# A helical minibinder against a Stage 0 sporulation protein A homolog

A tryptophan, with its broad aromatic ring, stands out on the surface where the starting binder meets its target, a Stage 0 sporulation protein A homolog. The binder is a 63-residue miniprotein that lays two helices across this surface.

Target sequence: MSIRAIVVDNSEELLEKITRILREMEDVELCGSFGEAIAAIQYVKENPVDIVFSDVVMPDISGITLASKIYQLPDPPEVVLLSGIPGFSLEAWKIRAFGFIIKPYTRMQIVDMLNRYRCERDARKAL

Starting binder sequence: NREDEVLAIIDRMLKLMKEFYEKFKDAEYLKEVLAEFMEAFKNDDLERMKEIYEEFKEYAEAQ

Modelled complex:
């Protein structure tokens, strides 16, 4: 069963990097890549998405605001935040997010996040 | 609404923090500012969040 993913980052270089990583996995369908958070949120409202990889700092709104808006939706995707800001912590923000990765990220950090998603998805199905 | 105002000040703060780090590479100062801002957020203190943002902005512009 494919994992439907989107990527949100205003850097073309970083979008290409994470796109290559995601496309190496046969069970991942990359449904879109977005340079702006608002466009990504609109896509999630209109299309099925399982997981979102989003930068924290973007020109329109932050990944914090993006995650807040997405988790208000019915049956929302999981959100993974990518941050270059030192000292950033999900616990400190009191925000729902599936995961958090400090930039610069490695291929293995993305792979590990997807493995965690697979495990949690499979655990939900067993209930 | 209040939640939108909180998210907006967070958006502005994070953007300013990224710009500051890219320019000055002062991770220690950013960690201190972030800790103070996060404490205000945890206390639901929007006015304090705005004060911290303005103080940081003034500091950053003076550098």
């Amino acid at each position: 069963m494919s994992i439907r993913a989107i990527v949100v980052d205003n850097s073309e270089e970083l979008l290409e990097k994470i796109t290559r990583i995601l496309r190496e996995m046969e069970d991942v369908e990359l449904c879109g890549s977005f340079g702006e958070a608002i466009a990504a949120i609109q896509y999630v409202k209109e299309n099925p998405v399982d997981i979102v990889f989003s930068d924290v700092v973007m020109p329109d709104i932050s990944g914090i605001t993006l995650a807040s808006k997405i988790y208000q939706l019915p049956d929302p995707p999981e959100v993974v935040l990518l941050s270059g800001i030192p000292g950033f912590s999900l616990e400190a923000w009191k925000i729902r997010a599936f995961g958090f990765i400090i930039k610069p990220y490695t291929r293995m950090q993305i792979v590990d996040m997807l493995n965690r998603y697979r495990c949690e998805r499979d655990a939900r199905k067993a209930l | 609404n209040r939640e939108d105002e909180v998210l907006a000040i967070i958006d502005r703060m994070l953007k300013l923090m990224k710009e500051f780090y890219e320019k000055f590479k002062d991770a220690e100062y950013l960690k201190e500012v972030l800790a103070e801002f996060m404490e205000a957020f945890k206390n639901d203190d929007l006015e304090r969040m705005k004060e911290i943002y303005e103080e940081f902005k003034e500091y950053a512009e003076a550098q």

All structures here are computed, and binding outcomes are judged from them rather than measured.

In the starting model, the binder's I10 and L14 on helix 1 and L34, F37, M38 and F41 on helix 2 gather around the tryptophan, target W93. Binder D11 hydrogen-bonds to target S62 and T65, and binder D4 forms a salt bridge with target K69. Every swap is made in the binder, and each variant is compared with its parent, the best design up to that point.

## L14→Y and F37→L

The variant carrying L14→Y and F37→L is predicted to lose a great deal of affinity. In the parent, L14 lies against target I85 and W93, and F37 also meets W93. One swap adds bulk and a hydroxyl, while the other removes an aromatic ring. The variant cannot be placed reliably on the target, so its contacts offer no explanation and neither swap can be singled out.

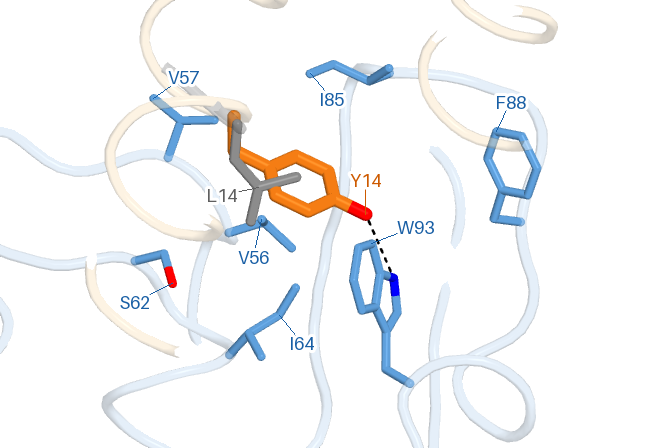
L14→Y, with the old side chain in gray, the new one in orange and target residues, including I64, I85 and W93, in blue. Only one of the repeated predictions is pictured each time, with dashes for its possible hydrogen bonds; some don't hold up in repeat predictions, and the text doesn't count them.

## I10→F and K18→L

With I10→F and K18→L, modelled binding underperforms the parent. Both positions lie on helix 1, where I10 touches target I64 and W93 and K18 rests against target V57. The larger ring or the loss of lysine's reach could be responsible, but no dependable pose emerges to distinguish them. The starting design remains the parent.

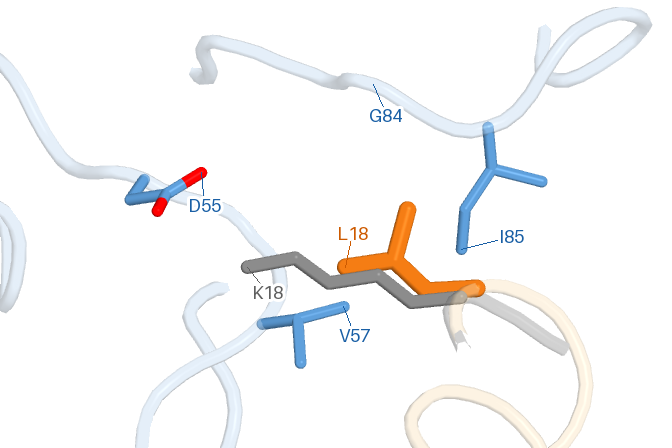
K18→L beside target D55, V57, G84 and I85.

## F41→E

Predicted binding after F41→E is stronger. The phenylalanine on helix 2 touches only target W93. Glutamate keeps that contact, extends to target K94 and hydrogen-bonds to its backbone. This edge of the interface seems to suit a side chain whose carbon stem can pack while its tip accepts a hydrogen bond. The variant becomes the parent.

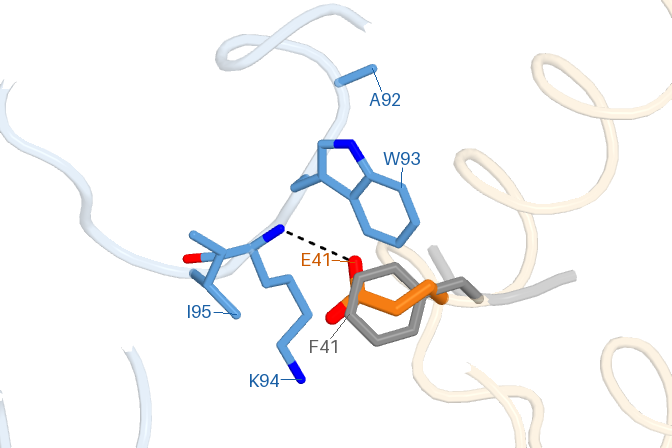
F41→E beside target A92, W93, K94 and I95.

## L30→K

The L30→K swap sharply reduces predicted affinity. Leucine on helix 2 sits against target P86, whereas lysine finds no lasting partner, and binder A27 loses its own contact with P86. The proline ring offers a nonpolar surface, which a flexible, charged side chain probably covers poorly. L30 is kept.

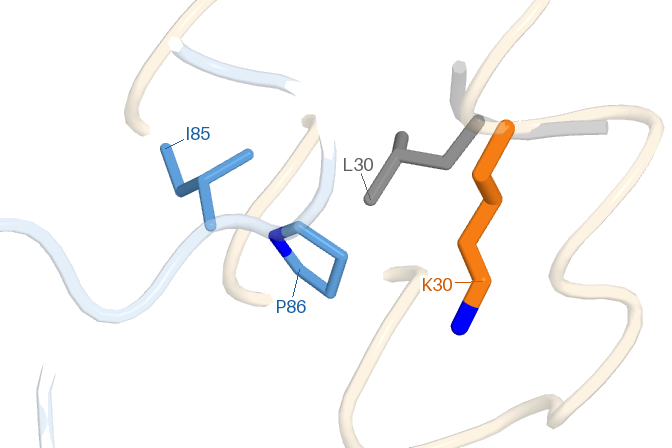
L30→K near target I85 and P86.

## Y21→F

Computed affinity following Y21→F turns out about the same. Either ring at this helix 1 position rests on target P86, suggesting that the aromatic surface makes the contact and the hydroxyl adds little. The parent keeps Y21.

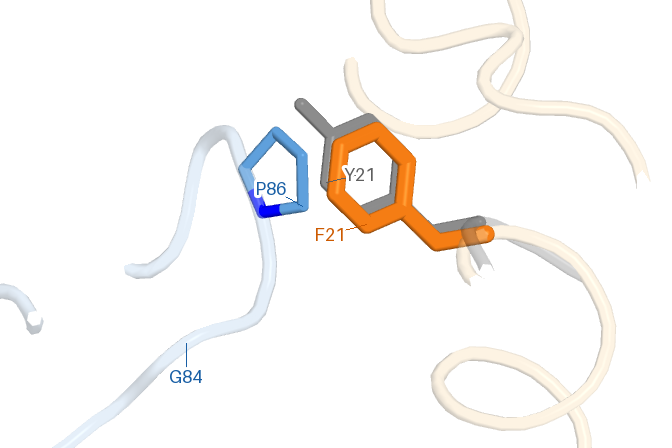
Y21→F near target G84 and P86.

## L14→R

For L14→R, predicted binding moves steeply downward. In the current parent, L14 contacts target I85; with arginine, the binder has no reliable placement. A long, charged group may be hard to accommodate within the contact face of helix 1, where it would have to shed water. The swap is dropped.

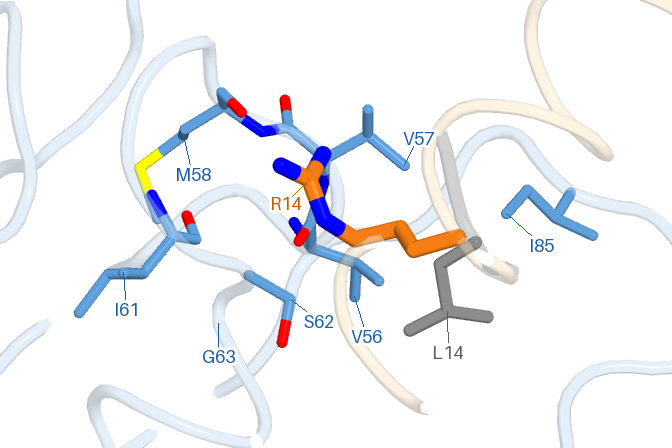
L14→R, with the variant laid onto the parent's pose, near target V56, V57, S62 and I85.

## I10→Y and E41→W

The variant with I10→Y and E41→W is expected to lose much of the parent's affinity. Large rings replace both the isoleucine beside target I64 and W93 and the glutamate that bonds to the backbone of target K94. Crowding and a lost hydrogen bond are plausible causes, although the model gives no trustworthy arrangement in which to check them. Neither swap is kept.

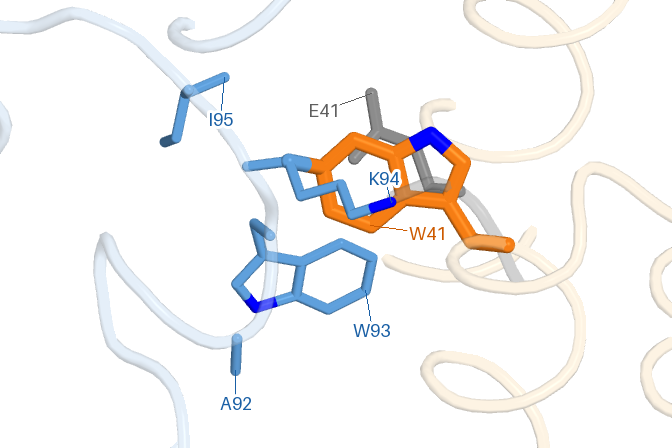
E41→W beside target A92, W93, K94 and I95.

## I10→V and E41→F

With I10→V and E41→F, predicted binding falls short of the parent's. The smaller valine still reaches target I64 and W93. Phenylalanine touches W93 but gives up the packing and hydrogen bond at target K94, while binder K15 gains a contact with target V57. Undoing the earlier gain at position 41 could explain the decline, though valine's share is unknown. The parent stands.

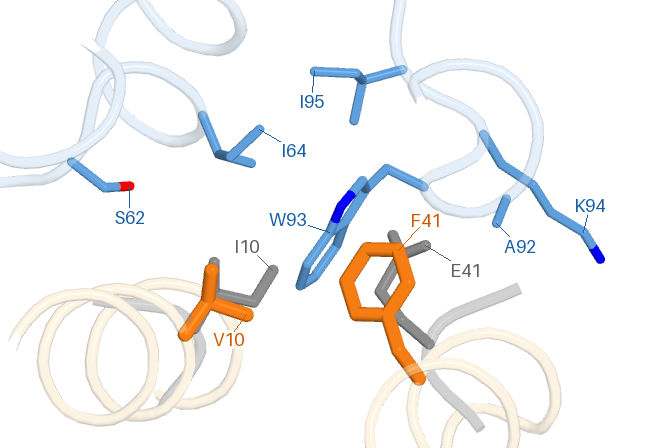
E41→F and I10→V with target I64, W93 and K94.

## I10→M

Modelled binding after I10→M is much weaker. Methionine meets the same target residues, I64 and W93, but contacts change elsewhere. Binder L14 leaves target I85 for V56 and I64, binder K15 bonds to the backbone of target P59, and binder L30 and K31 lose target P86. The branched isoleucine may help seat both helices in a way that flexible methionine does not, and it stays.

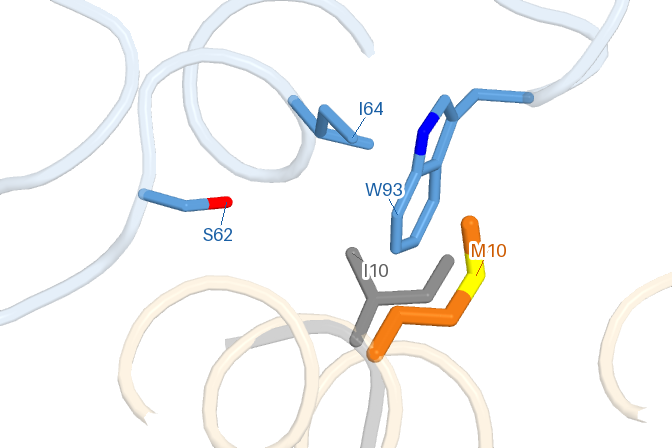
I10→M among target S62, I64 and W93.

## F37→L

The F37→L swap, now made alone, reduces predicted affinity. Leucine still touches target W93, but probably offers it less surface than phenylalanine does. Binder L30 also loses target P86, and a new hydrogen bond from binder K15 to the backbone of target P59 apparently fails to compensate. The parent is unchanged.

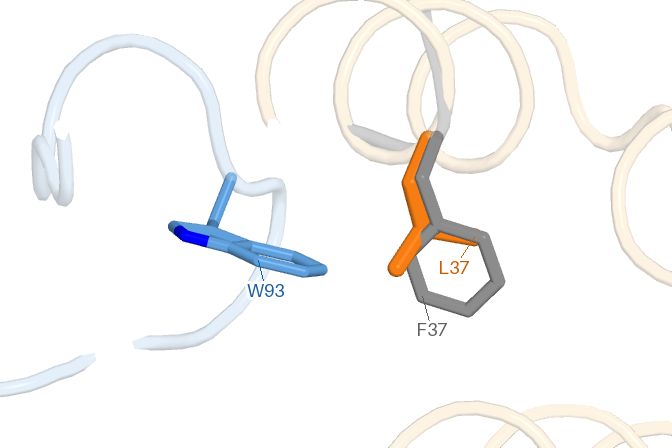
F37→L beside target W93.

## F37→R

Computed affinity following F37→R turns out higher. Where phenylalanine lies against target W93, arginine forms a salt bridge with target E91, which appears to outweigh the nearby positive charge of target K94.

The binder also shifts on the target. Its L14 exchanges target I85 for I64 and E91, and its M17 reaches target F88. Binder I10 leaves target W93, and binder A27 leaves target P86. The gain may therefore reflect the new seating as well as the charge pair. This variant, with R37 and E41, becomes the parent.

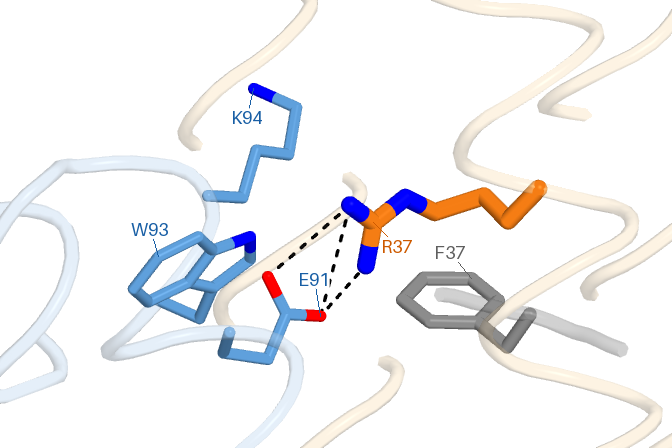
F37→R with target E91, W93 and K94.

## E41→F

For E41→F alone, the predicted direction of binding is sharply downward. In the new parent, E41 lies along target K94 and forms a salt bridge with it. Phenylalanine contacts target W93 instead, and the pose shifts, returning binder I10 and L14 to that ring. Among the losses are the bond from binder D11 to the backbone of target S62 and the contact between L14 and target E91. E41 seems to help hold the new seating, and it is retained.

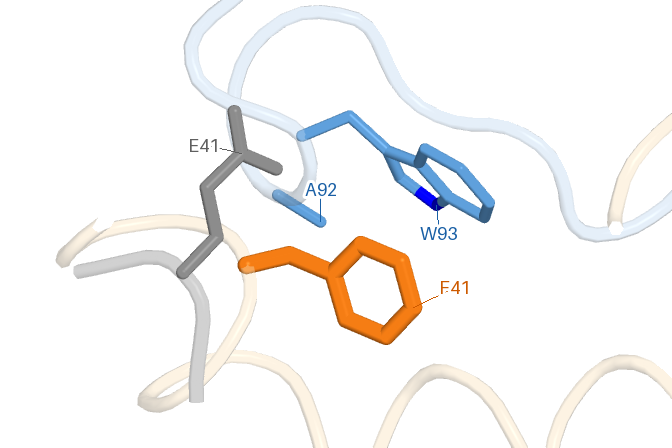
E41→F, with the parent laid onto the new pose, beside target A92 and W93.

## E3→R and L30→I

The variant combining E3→R and L30→I is predicted to gain affinity. Near the start of helix 1, E3 hydrogen-bonds to target Q72. Arginine lies along both S68 and Q72 of the target and bonds to each, including the S68 backbone. On helix 2, L30 only grazes target I85 in the parent, whereas isoleucine, branching nearer the backbone, fits against I85 and F88. Either swap or both could supply the gain, and both pass into the new parent.

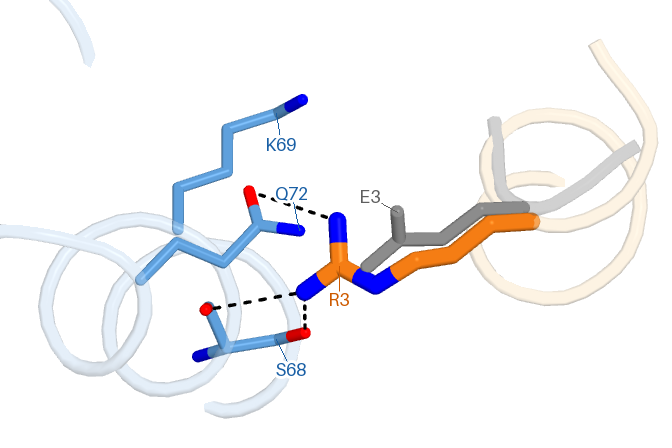
E3→R beside target S68, K69 and Q72.

## L14→T and E41→D

With L14→T and E41→D, modelled binding trails the parent by a wide margin. Leucine touches target I64, F88 and E91; the smaller, polar threonine keeps only F88 of these and meets V56, V57 and S62. Aspartate preserves the salt bridge with target K94 but loses the packing that the longer glutamate provides. The salt bridge from binder D4 to target K69 also disappears. Either shortening could loosen the fit, and neither is kept.

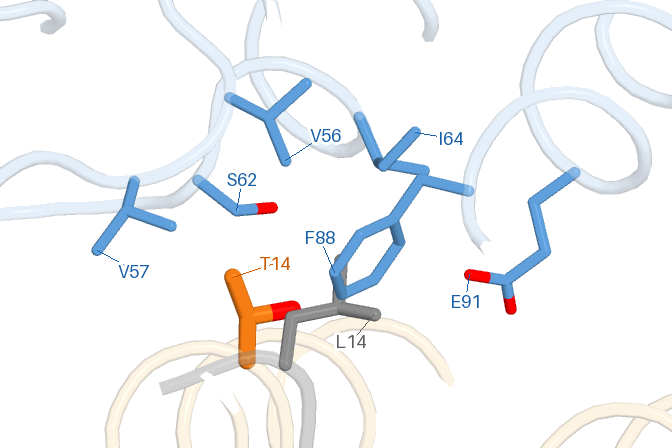
L14→T among target V56, V57, S62, I64, F88 and E91.

## R3→L

Predicted binding after R3→L is essentially the same. Leucine merely brushes target S68 and Q72, without arginine's hydrogen bonds. Those bonds may add little because water can satisfy the same groups. This hints that the earlier paired gain comes from I30 or from removing E3, though neither is isolated. R3 stays.

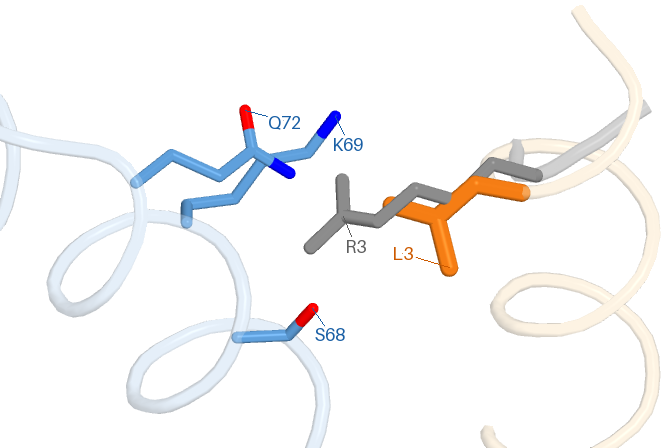
R3→L beside target S68, K69 and Q72.

## R3→P and L7→H

Together, R3→P and L7→H reduce predicted affinity. Proline makes no persistent contact in place of arginine's. One turn along helix 1, L7 touches target T65 and S68, while histidine touches and hydrogen-bonds to T65 alone. Binder D4 loses its salt bridge with target K69. Since position 3 tolerates leucine, proline's backbone constraint or the change at position 7 is a likelier cause than the missing arginine. The parent stands.

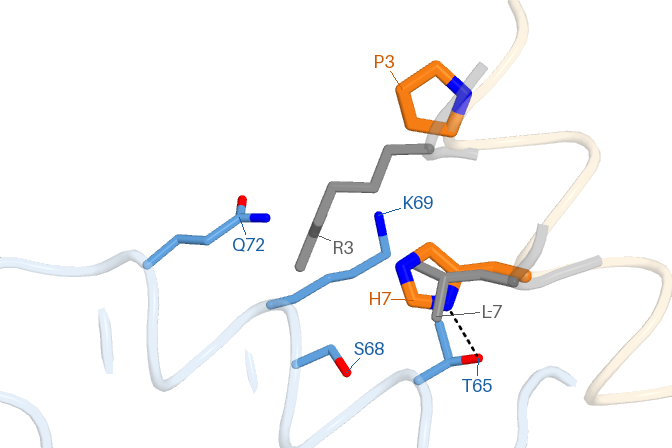
L7→H and R3→P with target T65, S68, K69 and Q72.

## L34→F

Computed affinity following L34→F turns out far lower. Leucine on helix 2 sits against target F88 and E91, and phenylalanine keeps both while adding G87. On helix 1, however, I10, L14 and Y21 lose target I64, E91 and P86, respectively. The larger ring may prop that helix away from the surface, so L34 is retained.

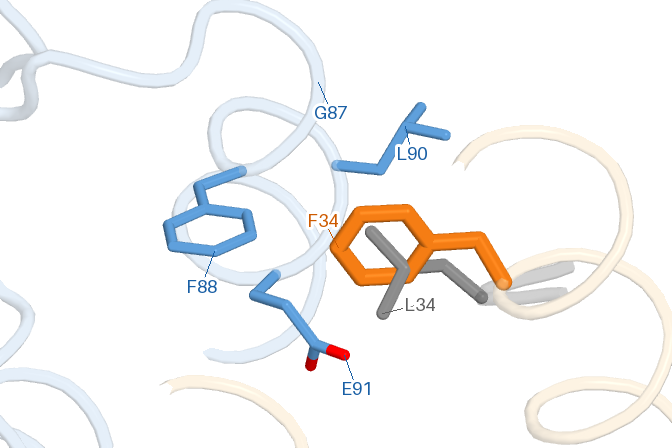
L34→F among target G87, F88, L90 and E91.

## The design with E3→R, L30→I, F37→R and F41→E

The best design overall carries these four swaps. Its predicted binding is far better than that of the starting design, and its interface is modelled with confidence.

Final binder sequence: NRRDEVLAIIDRMLKLMKEFYEKFKDAEYIKEVLAERMEAEKNDDLERMKEIYEEFKEYAEAQ

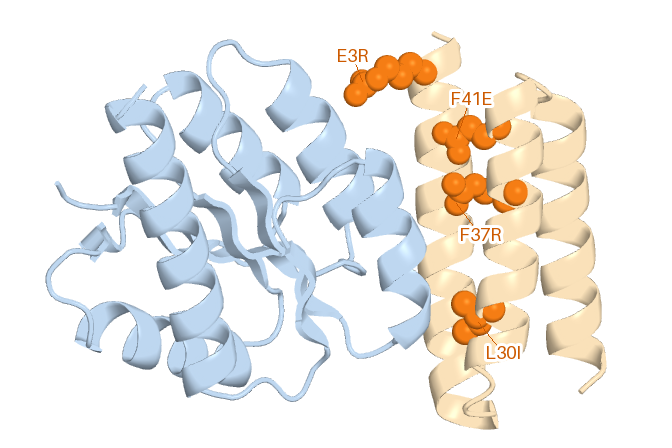
The whole final complex, with the target in pale blue, the binder in pale orange and the side chains that differ from the start as orange spheres.

## What this target wants from a binder

The predictions favor a closely fitted nonpolar core. Binder I10 and L14 cover target I64, while L14, M17, I30 and L34 surround target F88. Branched aliphatic side chains suit positions 10, 14, 30 and 34. Position 21, beside target P86, accepts either tyrosine or phenylalanine in the earlier pose.

Around that core, they favor complementary charges on helix 2: arginine at 37 for target E91, and glutamate at 41 for target K94. Each does better than a phenylalanine against target W93. On helix 1, D4 pairs with target K69, L7 meets T65 and S68, and D11 bonds to S62 and T65, although none is varied alone. Position 3 takes arginine or leucine about equally well.

The predictions argue against arginine at 14, lysine at 30, methionine at 10 and phenylalanine at 34 or 41. A swap that keeps or adds a local contact can still cost contacts on the other helix, so the favored side chains are those that let both helices sit against the target together.